Interviewer: What is the target, and where does the binder sit?

Designer: It is large ribosomal subunit protein uL18 from Dictyoglomus turgidum. The binder, a nanobody, sits against two helices and their adjoining loops. Every structure and binding verdict here comes from computation, not measurement.

Interviewer: The target sequence is: MIIKRSRKELRRIRHLRIRKKITGTPERPRLAVYKSLRYIYAQIIDDTKGHTLVAASSLEKELRSQLKSTKNIEAAKLVGEVIAKRALEKGIKRVVFDRGGFLYHGKVKALADSARAAGLEF

The starting nanobody, numbered sequentially rather than by an antibody scheme, is: QVQLQESGGGLVQAGGSLRLSCAASGTISSSNTMGWYRQAPGKEREFVATIFSSGLLAYADSVKGRFTISRDNAKNTVYLQMNSLKPEDTAVYYCAVFIMSDDPASYWGQGTQVTVSS

Predicted complex (target, then binder):
Amino acid sequence: MIIKRSRKELRRIRHLRIRKKITGTPERPRLAVYKSLRYIYAQIIDDTKGHTLVAASSLEKELRSQLKSTKNIEAAKLVGEVIAKRALEKGIKRVVFDRGGFLYHGKVKALADSARAAGLEF
Amino acid sequence: QVQLQESGGGLVQAGGSLRLSCAASGTISSSNTMGWYRQAPGKEREFVATIFSSGLLAYADSVKGRFTISRDNAKNTVYLQMNSLKPEDTAVYYCAVFIMSDDPASYWGQGTQVTVSS
């Protein structure tokens, strides 16, 4: 029997594997990334309470107005900078990065590098 | 390498003002994020204010409306104007710069003491 899984299903399986190794705590919450066809998302999550501490997305009016595209490298850099800004304003200085089952390159890497360059430690 | 030198700290009464300066030397550009952090005795270092490479600003909730960060790109200098100072603002204030690269790095100054008396 040959089972063919979609690219979305394979990413979900990789993400579940990542989640076994990565857990956000109040002291070092989880910076999770997701990208859809049109938008880029970031969340910082306290997994011990199962809720999001801060979030940022290229869907937001304030970020969208600064962008020519909501899904390119520039959008990823802006989302990374803004999630870092919001994290710092809430006293969050250290995170653990969760690449969401995506490869660490392109937009995902740009978001992470931008968040680091904005002062988040991970 | 990057060297950071803070200045402008001192003793001030509650309600007073101070202006901190941080001059950066070495290989740094105006596109780098620069910021201020502080550490009170017995506490962890905490975020105060940042000016991002994009020009966006961030402030800790405890200093919003009282502190203003600014940058002079020609001098590679970041400033922190601190108004309406409170005793709880007493700390060593550190300047930091964060380098955008494939191997991100941060550089920190030696700190300047700010003491706010009641």

How do they meet?

Designer: The binder's CDR2 loop lies along target Glu81, Lys85 and Glu89, while CDR1 and CDR3 cover the stretch from Lys109 to Gly119. The framework reaches target Leu88 and Lys93. This is our working design, and each mutant is built on and compared with whichever design is best so far.

Interviewer: Summarise the consequence of changing binder methionine 34 to isoleucine and phenylalanine 98 to histidine.

Designer: Met34 in CDR1 has no consistent target contact; Phe98 in CDR3 rests against target Ala117 and Gly119. Predicted binding is greatly reduced, with no reliable placement. Polar histidine may suit that patch less well, though either substitution could contribute.

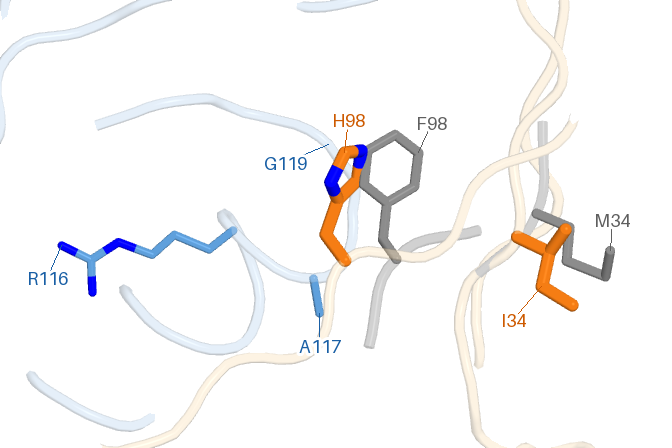
Phenylalanine 98 to histidine and methionine 34 to isoleucine, with old side chains gray, new ones orange, and target Ala117 and Gly119 blue. Throughout, dashed lines are the polar contacts of just the one model drawn; only those that persist from model to model count as bonds in the text.

Interviewer: What verdict would you give threonine 33 to glutamate with proline 104 to tryptophan?

Designer: Thr33 in CDR1 hydrogen-bonds to the backbone of target Ala117 and touches Ala118; Pro104 in CDR3 grazes target Asp113 and Arg116. Unfavourable; predicted binding goes down. The pose is uncertain, but both replacements are larger and might crowd the helix.

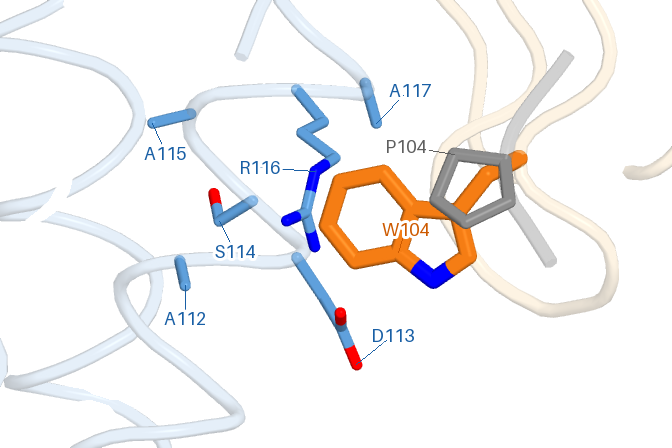
Proline 104 to tryptophan, overlaid near target Asp113 and Arg116.

Interviewer: Up, down or flat after threonine 33 to leucine and serine 54 to tyrosine?

Designer: Thr33 bonds to target Ala117, and Ser54 in CDR2 hydrogen-bonds to target Glu81. Far down in the prediction, without a trustworthy pose. Leucine has no hydroxyl and tyrosine holds its own much farther out, so both bonds may be lost.

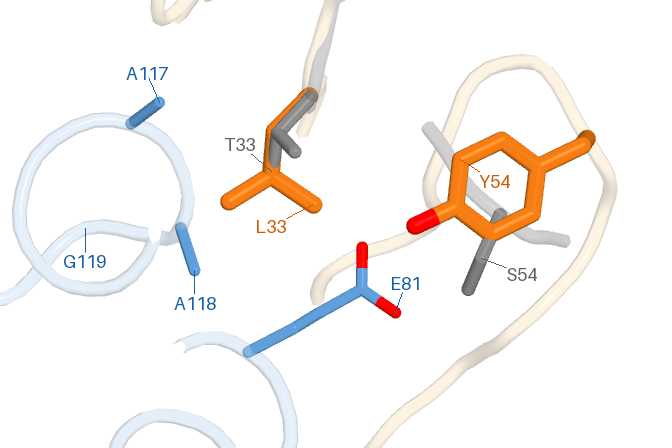
Threonine 33 to leucine and serine 54 to tyrosine, overlaid near target Glu81 and Ala117.

Interviewer: What are leucine 57 to glycine and tyrosine 59 to leucine likely to do?

Designer: In CDR2, Leu57's backbone hydrogen-bonds to target Lys85, and Tyr59 brushes target Glu89. They are expected to diminish binding sharply. No clear arrangement emerges. Glycine keeps the backbone atoms, but its flexibility may loosen the segment presenting them.

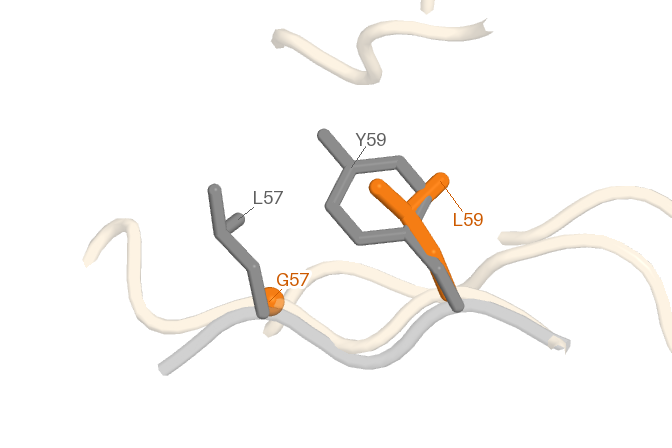
Leucine 57 to glycine and tyrosine 59 to leucine, overlaid on the earlier pose.

Interviewer: What follows from pairing leucine 57 to glycine with phenylalanine 98 to methionine?

Designer: Leu57 holds target Lys85, and Phe98 covers target Ala117 and Gly119. Modelled binding is much reduced, and the placement is unresolved. A looser backbone and a missing flat ring could weaken the hold on both helices.

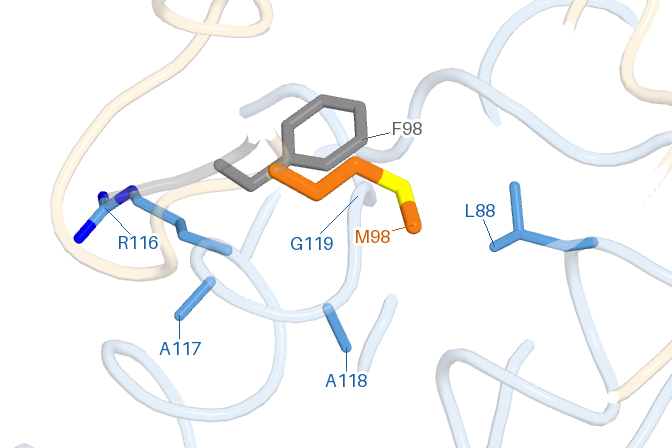
Phenylalanine 98 to methionine, overlaid near target Ala117 and Gly119.

Interviewer: Your verdict on serine 54 to isoleucine with isoleucine 99 to alanine?

Designer: Ser54 bonds to target Glu81, while Ile99 in CDR3 only skims target Ala117. Very unfavourable; computed binding drops steeply. There is no dependable structure, but a hydrocarbon side chain cannot replace a hydroxyl's bond to a carboxylate, which may matter.

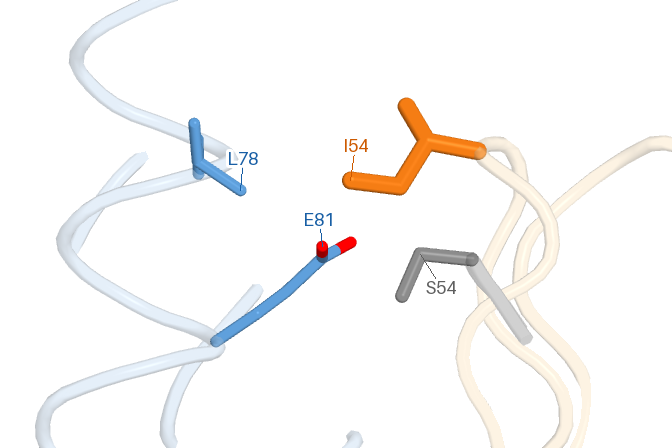
Serine 54 to isoleucine, with target Leu78 and Glu81.

Interviewer: Which way does binding go with serine 54 to valine and methionine 100 to valine?

Designer: Ser54 partners target Glu81; Met100 in CDR3 lies across target Asp113, Ser114 and Ala117. Far down, as predicted, with the pose in doubt. Valine offers neither serine's polarity nor methionine's reach, so both contacts plausibly suffer.

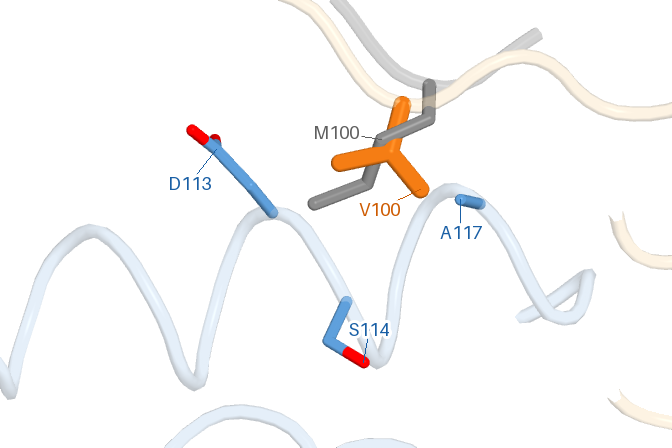
Methionine 100 to valine, with target Asp113, Ser114 and Ala117.

Interviewer: What would you expect from phenylalanine 52 to tyrosine and leucine 57 to isoleucine?

Designer: Phe52 in CDR2 nestles among target Glu81, Lys85 and Ala118; Leu57's backbone bonds to that lysine. Much weaker predicted binding, with no convincing fit. The added hydroxyl may lack room between the helices, or isoleucine's branching may disturb the backbone.

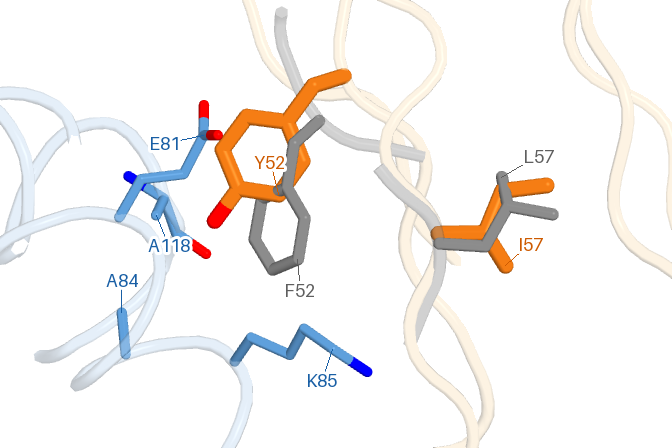
Phenylalanine 52 to tyrosine and leucine 57 to isoleucine, overlaid near target Glu81 and Lys85.

Interviewer: Sum up alanine 58 to isoleucine with isoleucine 99 to phenylalanine.

Designer: Ala58 in CDR2 sits against target Lys85 and Glu89; Ile99 hardly reaches target Ala117. Computed binding is greatly reduced. Extra bulk may be the trouble, but there are no reliable contacts to confirm it.

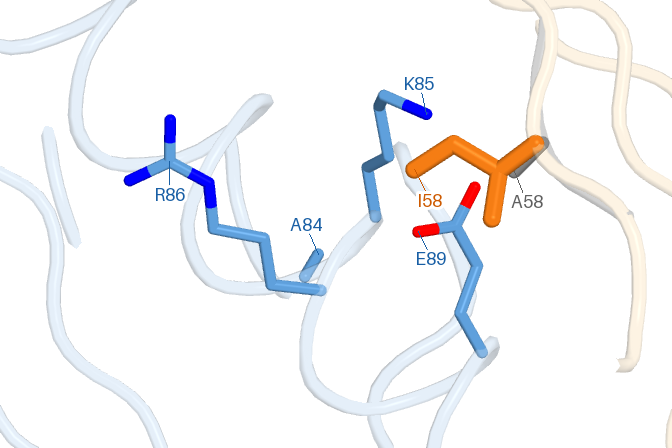
Alanine 58 to isoleucine, overlaid near target Lys85 and Glu89.

Interviewer: How do you judge serine 54 to leucine with proline 104 to aspartate?

Designer: Ser54 bonds to target Glu81, and Pro104 lightly touches target Asp113 and Arg116. Strongly unfavourable; predicted binding falls and no pose is convincing. Leucine cannot make serine's side-chain bond, and losing proline may slacken CDR3.

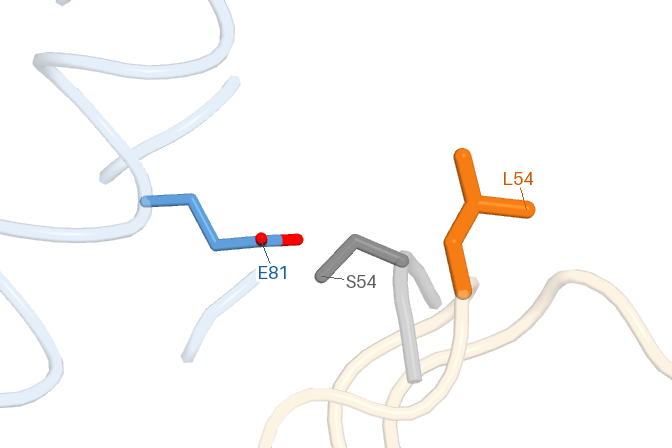
Serine 54 to leucine, overlaid near target Glu81.

Interviewer: Up, down or flat after isoleucine 99 to valine and methionine 100 to tyrosine?

Designer: Ile99 skims target Ala117; Met100 covers target Asp113, Ser114 and Ala117. Far up in the prediction, and this becomes the working design. Tyr100 keeps those contacts and adds target Lys77, while Val99 stays marginal. A broad ring with a polar tip probably suits this partly charged surface, although the substitutions are not separated.

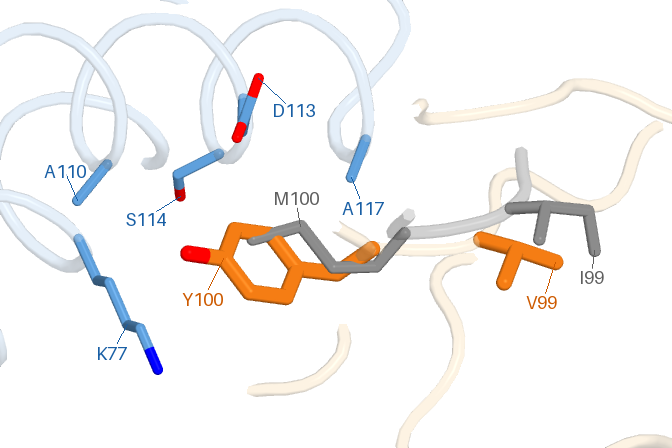
Methionine 100 to tyrosine and isoleucine 99 to valine, with target Lys77, Asp113 and Ala117.

Interviewer: What are serine 54 to threonine and phenylalanine 98 to leucine likely to do?

Designer: Ser54 engages target Glu81, and Phe98 lies over target Ala117 and Gly119. They are predicted to diminish binding severely, leaving the placement uncertain. Threonine keeps a hydroxyl and leucine stays hydrophobic, so shape seems to matter at one position or both.

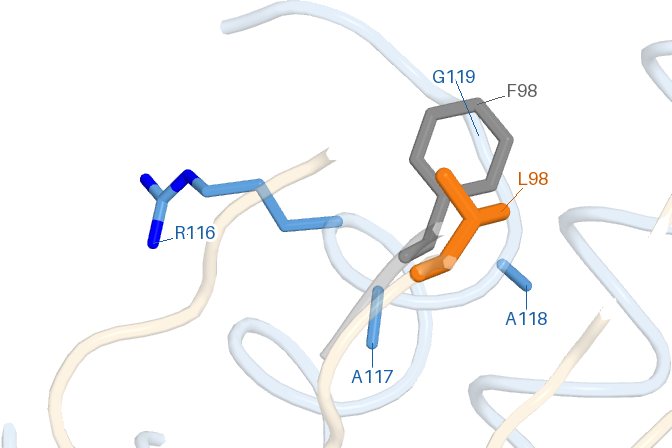
Phenylalanine 98 to leucine, with target Ala117 and Gly119.

Interviewer: What is the consequence of threonine 33 to serine with serine 53 to arginine?

Designer: Thr33 bonds to target Ala117 and touches Ala118; Ser53 in CDR2 hydrogen-bonds to target Glu81. Predicted binding is enhanced, and both substitutions carry forward. Ser33 keeps the bond but not the Ala118 contact. Arg53 forms a salt bridge with target Glu81 and a hydrogen bond to Ser114, perhaps helping by spanning both helices. Elsewhere, binder Ala58 takes over from Leu56 against target Lys85, and binder Asp102 loses a backbone bond to target Lys109.

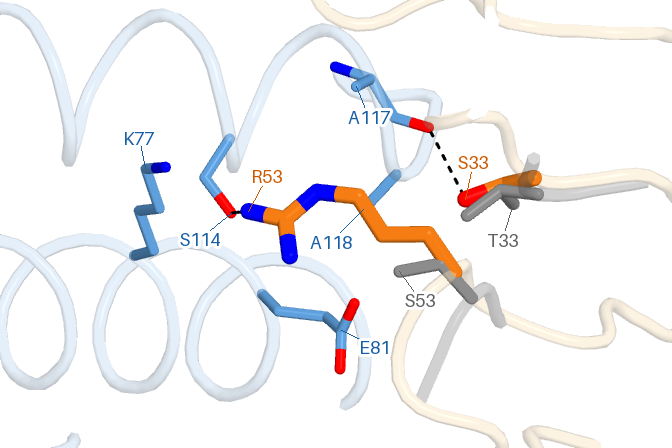
Threonine 33 to serine and serine 53 to arginine, with target Glu81, Ser114 and Ala117.

Interviewer: Your verdict on serine 33 to asparagine with phenylalanine 98 to tyrosine?

Designer: Ser33 bonds to the backbone of target Ala117; Phe98 covers that residue and Gly119. Unfavourable; modelled binding goes down. Both replacements keep those contacts, and binder Asp102 regains its backbone bond to target Lys109, so the contacts do not explain the decline.

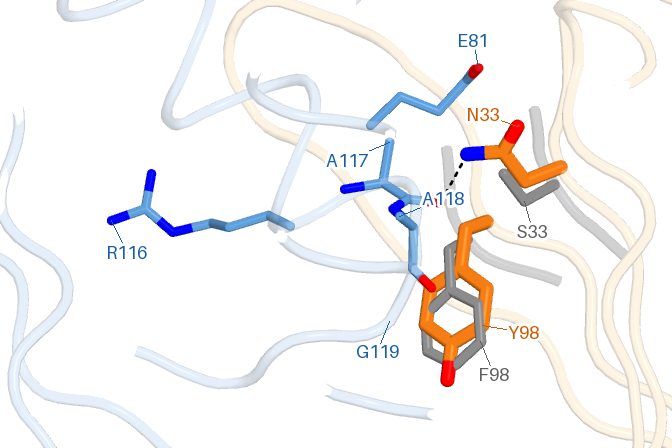
Phenylalanine 98 to tyrosine and serine 33 to asparagine, with target Ala117 and Gly119.

Interviewer: Which direction for phenylalanine 52 to glycine and leucine 57 to phenylalanine?

Designer: Phe52 now touches target Glu81, Lys85, Leu88 and Ala118, while Leu57 still bonds to Lys85. Far down in the computation, with no credible pose. Removing the central ring probably leaves a hollow that a ring at 57 cannot fill.

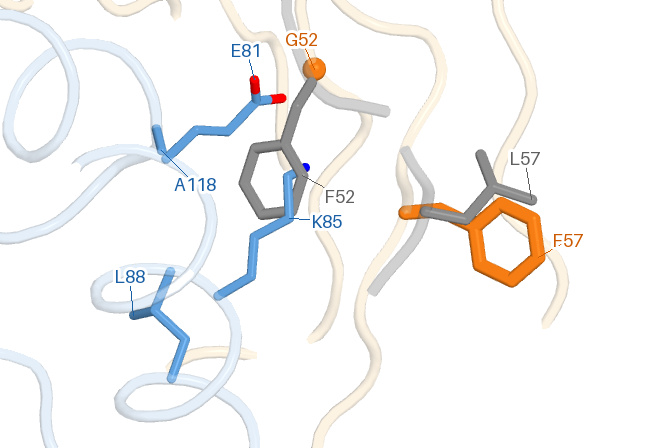
Phenylalanine 52 to glycine and leucine 57 to phenylalanine, with target Lys85, Leu88 and Ala118.

Interviewer: What is the likely effect of phenylalanine 52 to tyrosine with serine 101 to arginine?

Designer: Phe52 fills that same spot between the helices; Ser101 in CDR3 grazes target Asp113. Predicted binding is greatly diminished. The binder shifts: Tyr52 meets target Glu81 and Val82, and Arg101 finds no lasting partner. Binder Ser33 switches its bond from target Ala117 to Glu81, binder Thr50 bonds to target Lys85, and Phe98 reaches target Ala118, but binder Ser54 and Leu57 lose their hydrogen bonds. Both Tyr52 mutants fare badly, suggesting that the hydroxyl fits poorly.

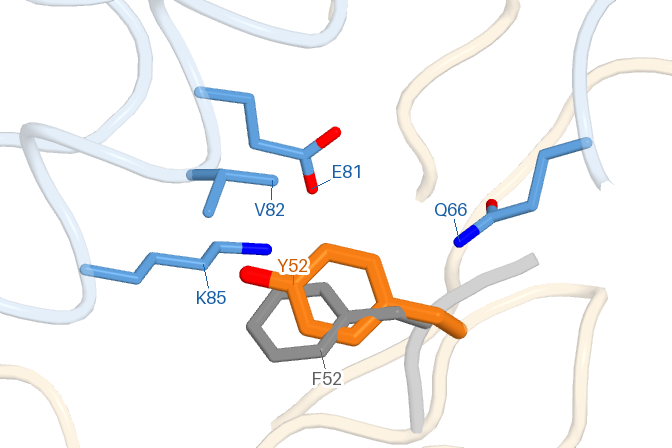
Phenylalanine 52 to tyrosine, with the old binder overlaid on the new pose near target Glu81 and Val82.

Interviewer: Summarise phenylalanine 98 to histidine with tyrosine 100 to leucine.

Designer: Phe98 covers target Ala117 and Gly119; Tyr100 spans target Lys77, Asp113, Ser114 and Ala117. Computed binding is reduced. His98 keeps its neighbours, but Leu100 loses target Lys77 and Ser114. That smaller footprint may be responsible, as may histidine's polarity.

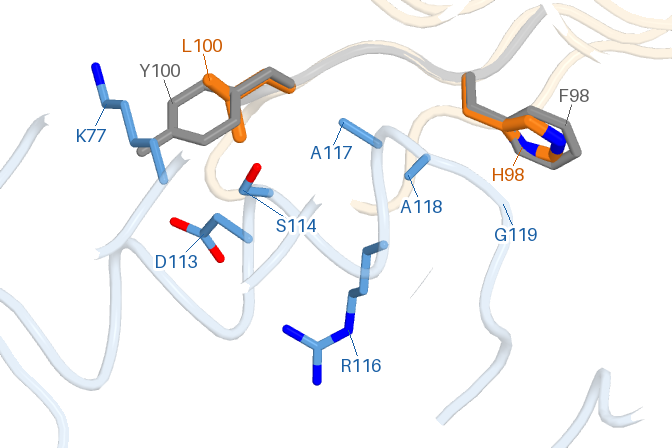
Tyrosine 100 to leucine and phenylalanine 98 to histidine, with target Lys77, Ser114 and Ala117.

Interviewer: What verdict for arginine 53 to isoleucine with serine 101 to lysine?

Designer: Arg53 links target Glu81 and Ser114, while Ser101 just brushes target Asp113. Favourable; predicted binding goes up, making this the working design. Ile53 hydrogen-bonds to target Glu81 through its backbone, so the salt bridge appears dispensable. Lys101 rests against target Asp113, where opposite charges may help, but neither substitution can take sole credit.

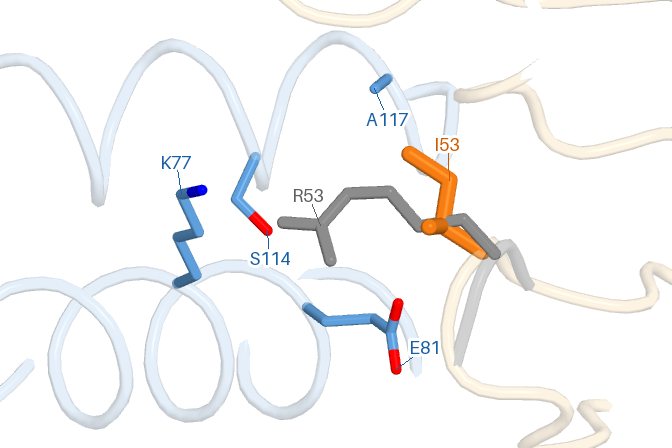
Arginine 53 to isoleucine, with target Lys77, Glu81 and Ser114.

Interviewer: Which design is best overall?

Designer: That one, with a confidently modelled interface and far better predicted binding than the start. Its net substitutions are threonine 33 to serine, serine 53 to isoleucine, isoleucine 99 to valine, methionine 100 to tyrosine and serine 101 to lysine.

Its sequence is: QVQLQESGGGLVQAGGSLRLSCAASGTISSSNSMGWYRQAPGKEREFVATIFISGLLAYADSVKGRFTISRDNAKNTVYLQMNSLKPEDTAVYYCAVFVYKDDPASYWGQGTQVTVSS

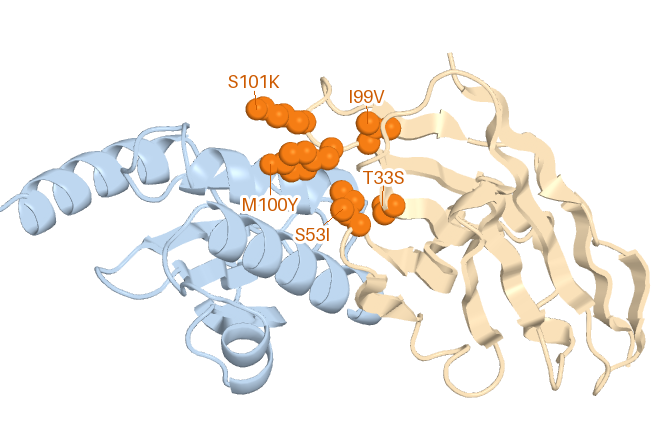
The whole final complex, target pale blue and binder pale orange, with side chains that differ from the start as orange spheres.

Interviewer: So what does this target want from a binder?

Designer: The predictions favour aromatic packing: binder Phe52 between the helices, Phe98 over target Ala117 and Gly119, and Tyr100 reaching from target Ala117 to Lys77. Around those rings they favour small hydrogen-bonding side chains, with Ser33 at the backbone of target Ala117 and Ser54 at target Glu81. Binder position 53 accepts varied chemistry, doing best as isoleucine when Lys101 lies beside target Asp113.

The best model also keeps binder Leu57's backbone and the small Ala58 against target Lys85. In the framework, Phe47 covers target Leu88, Glu44 pairs with target Lys93 and Arg94, and Lys64 pairs with target Glu89.

Because the substitutions come in pairs, individual blame is tentative. Still, the predictions argue against enlarging binder positions 33, 54 or 58, replacing Phe52, Leu57 or Phe98, or putting a short, branched side chain at 100.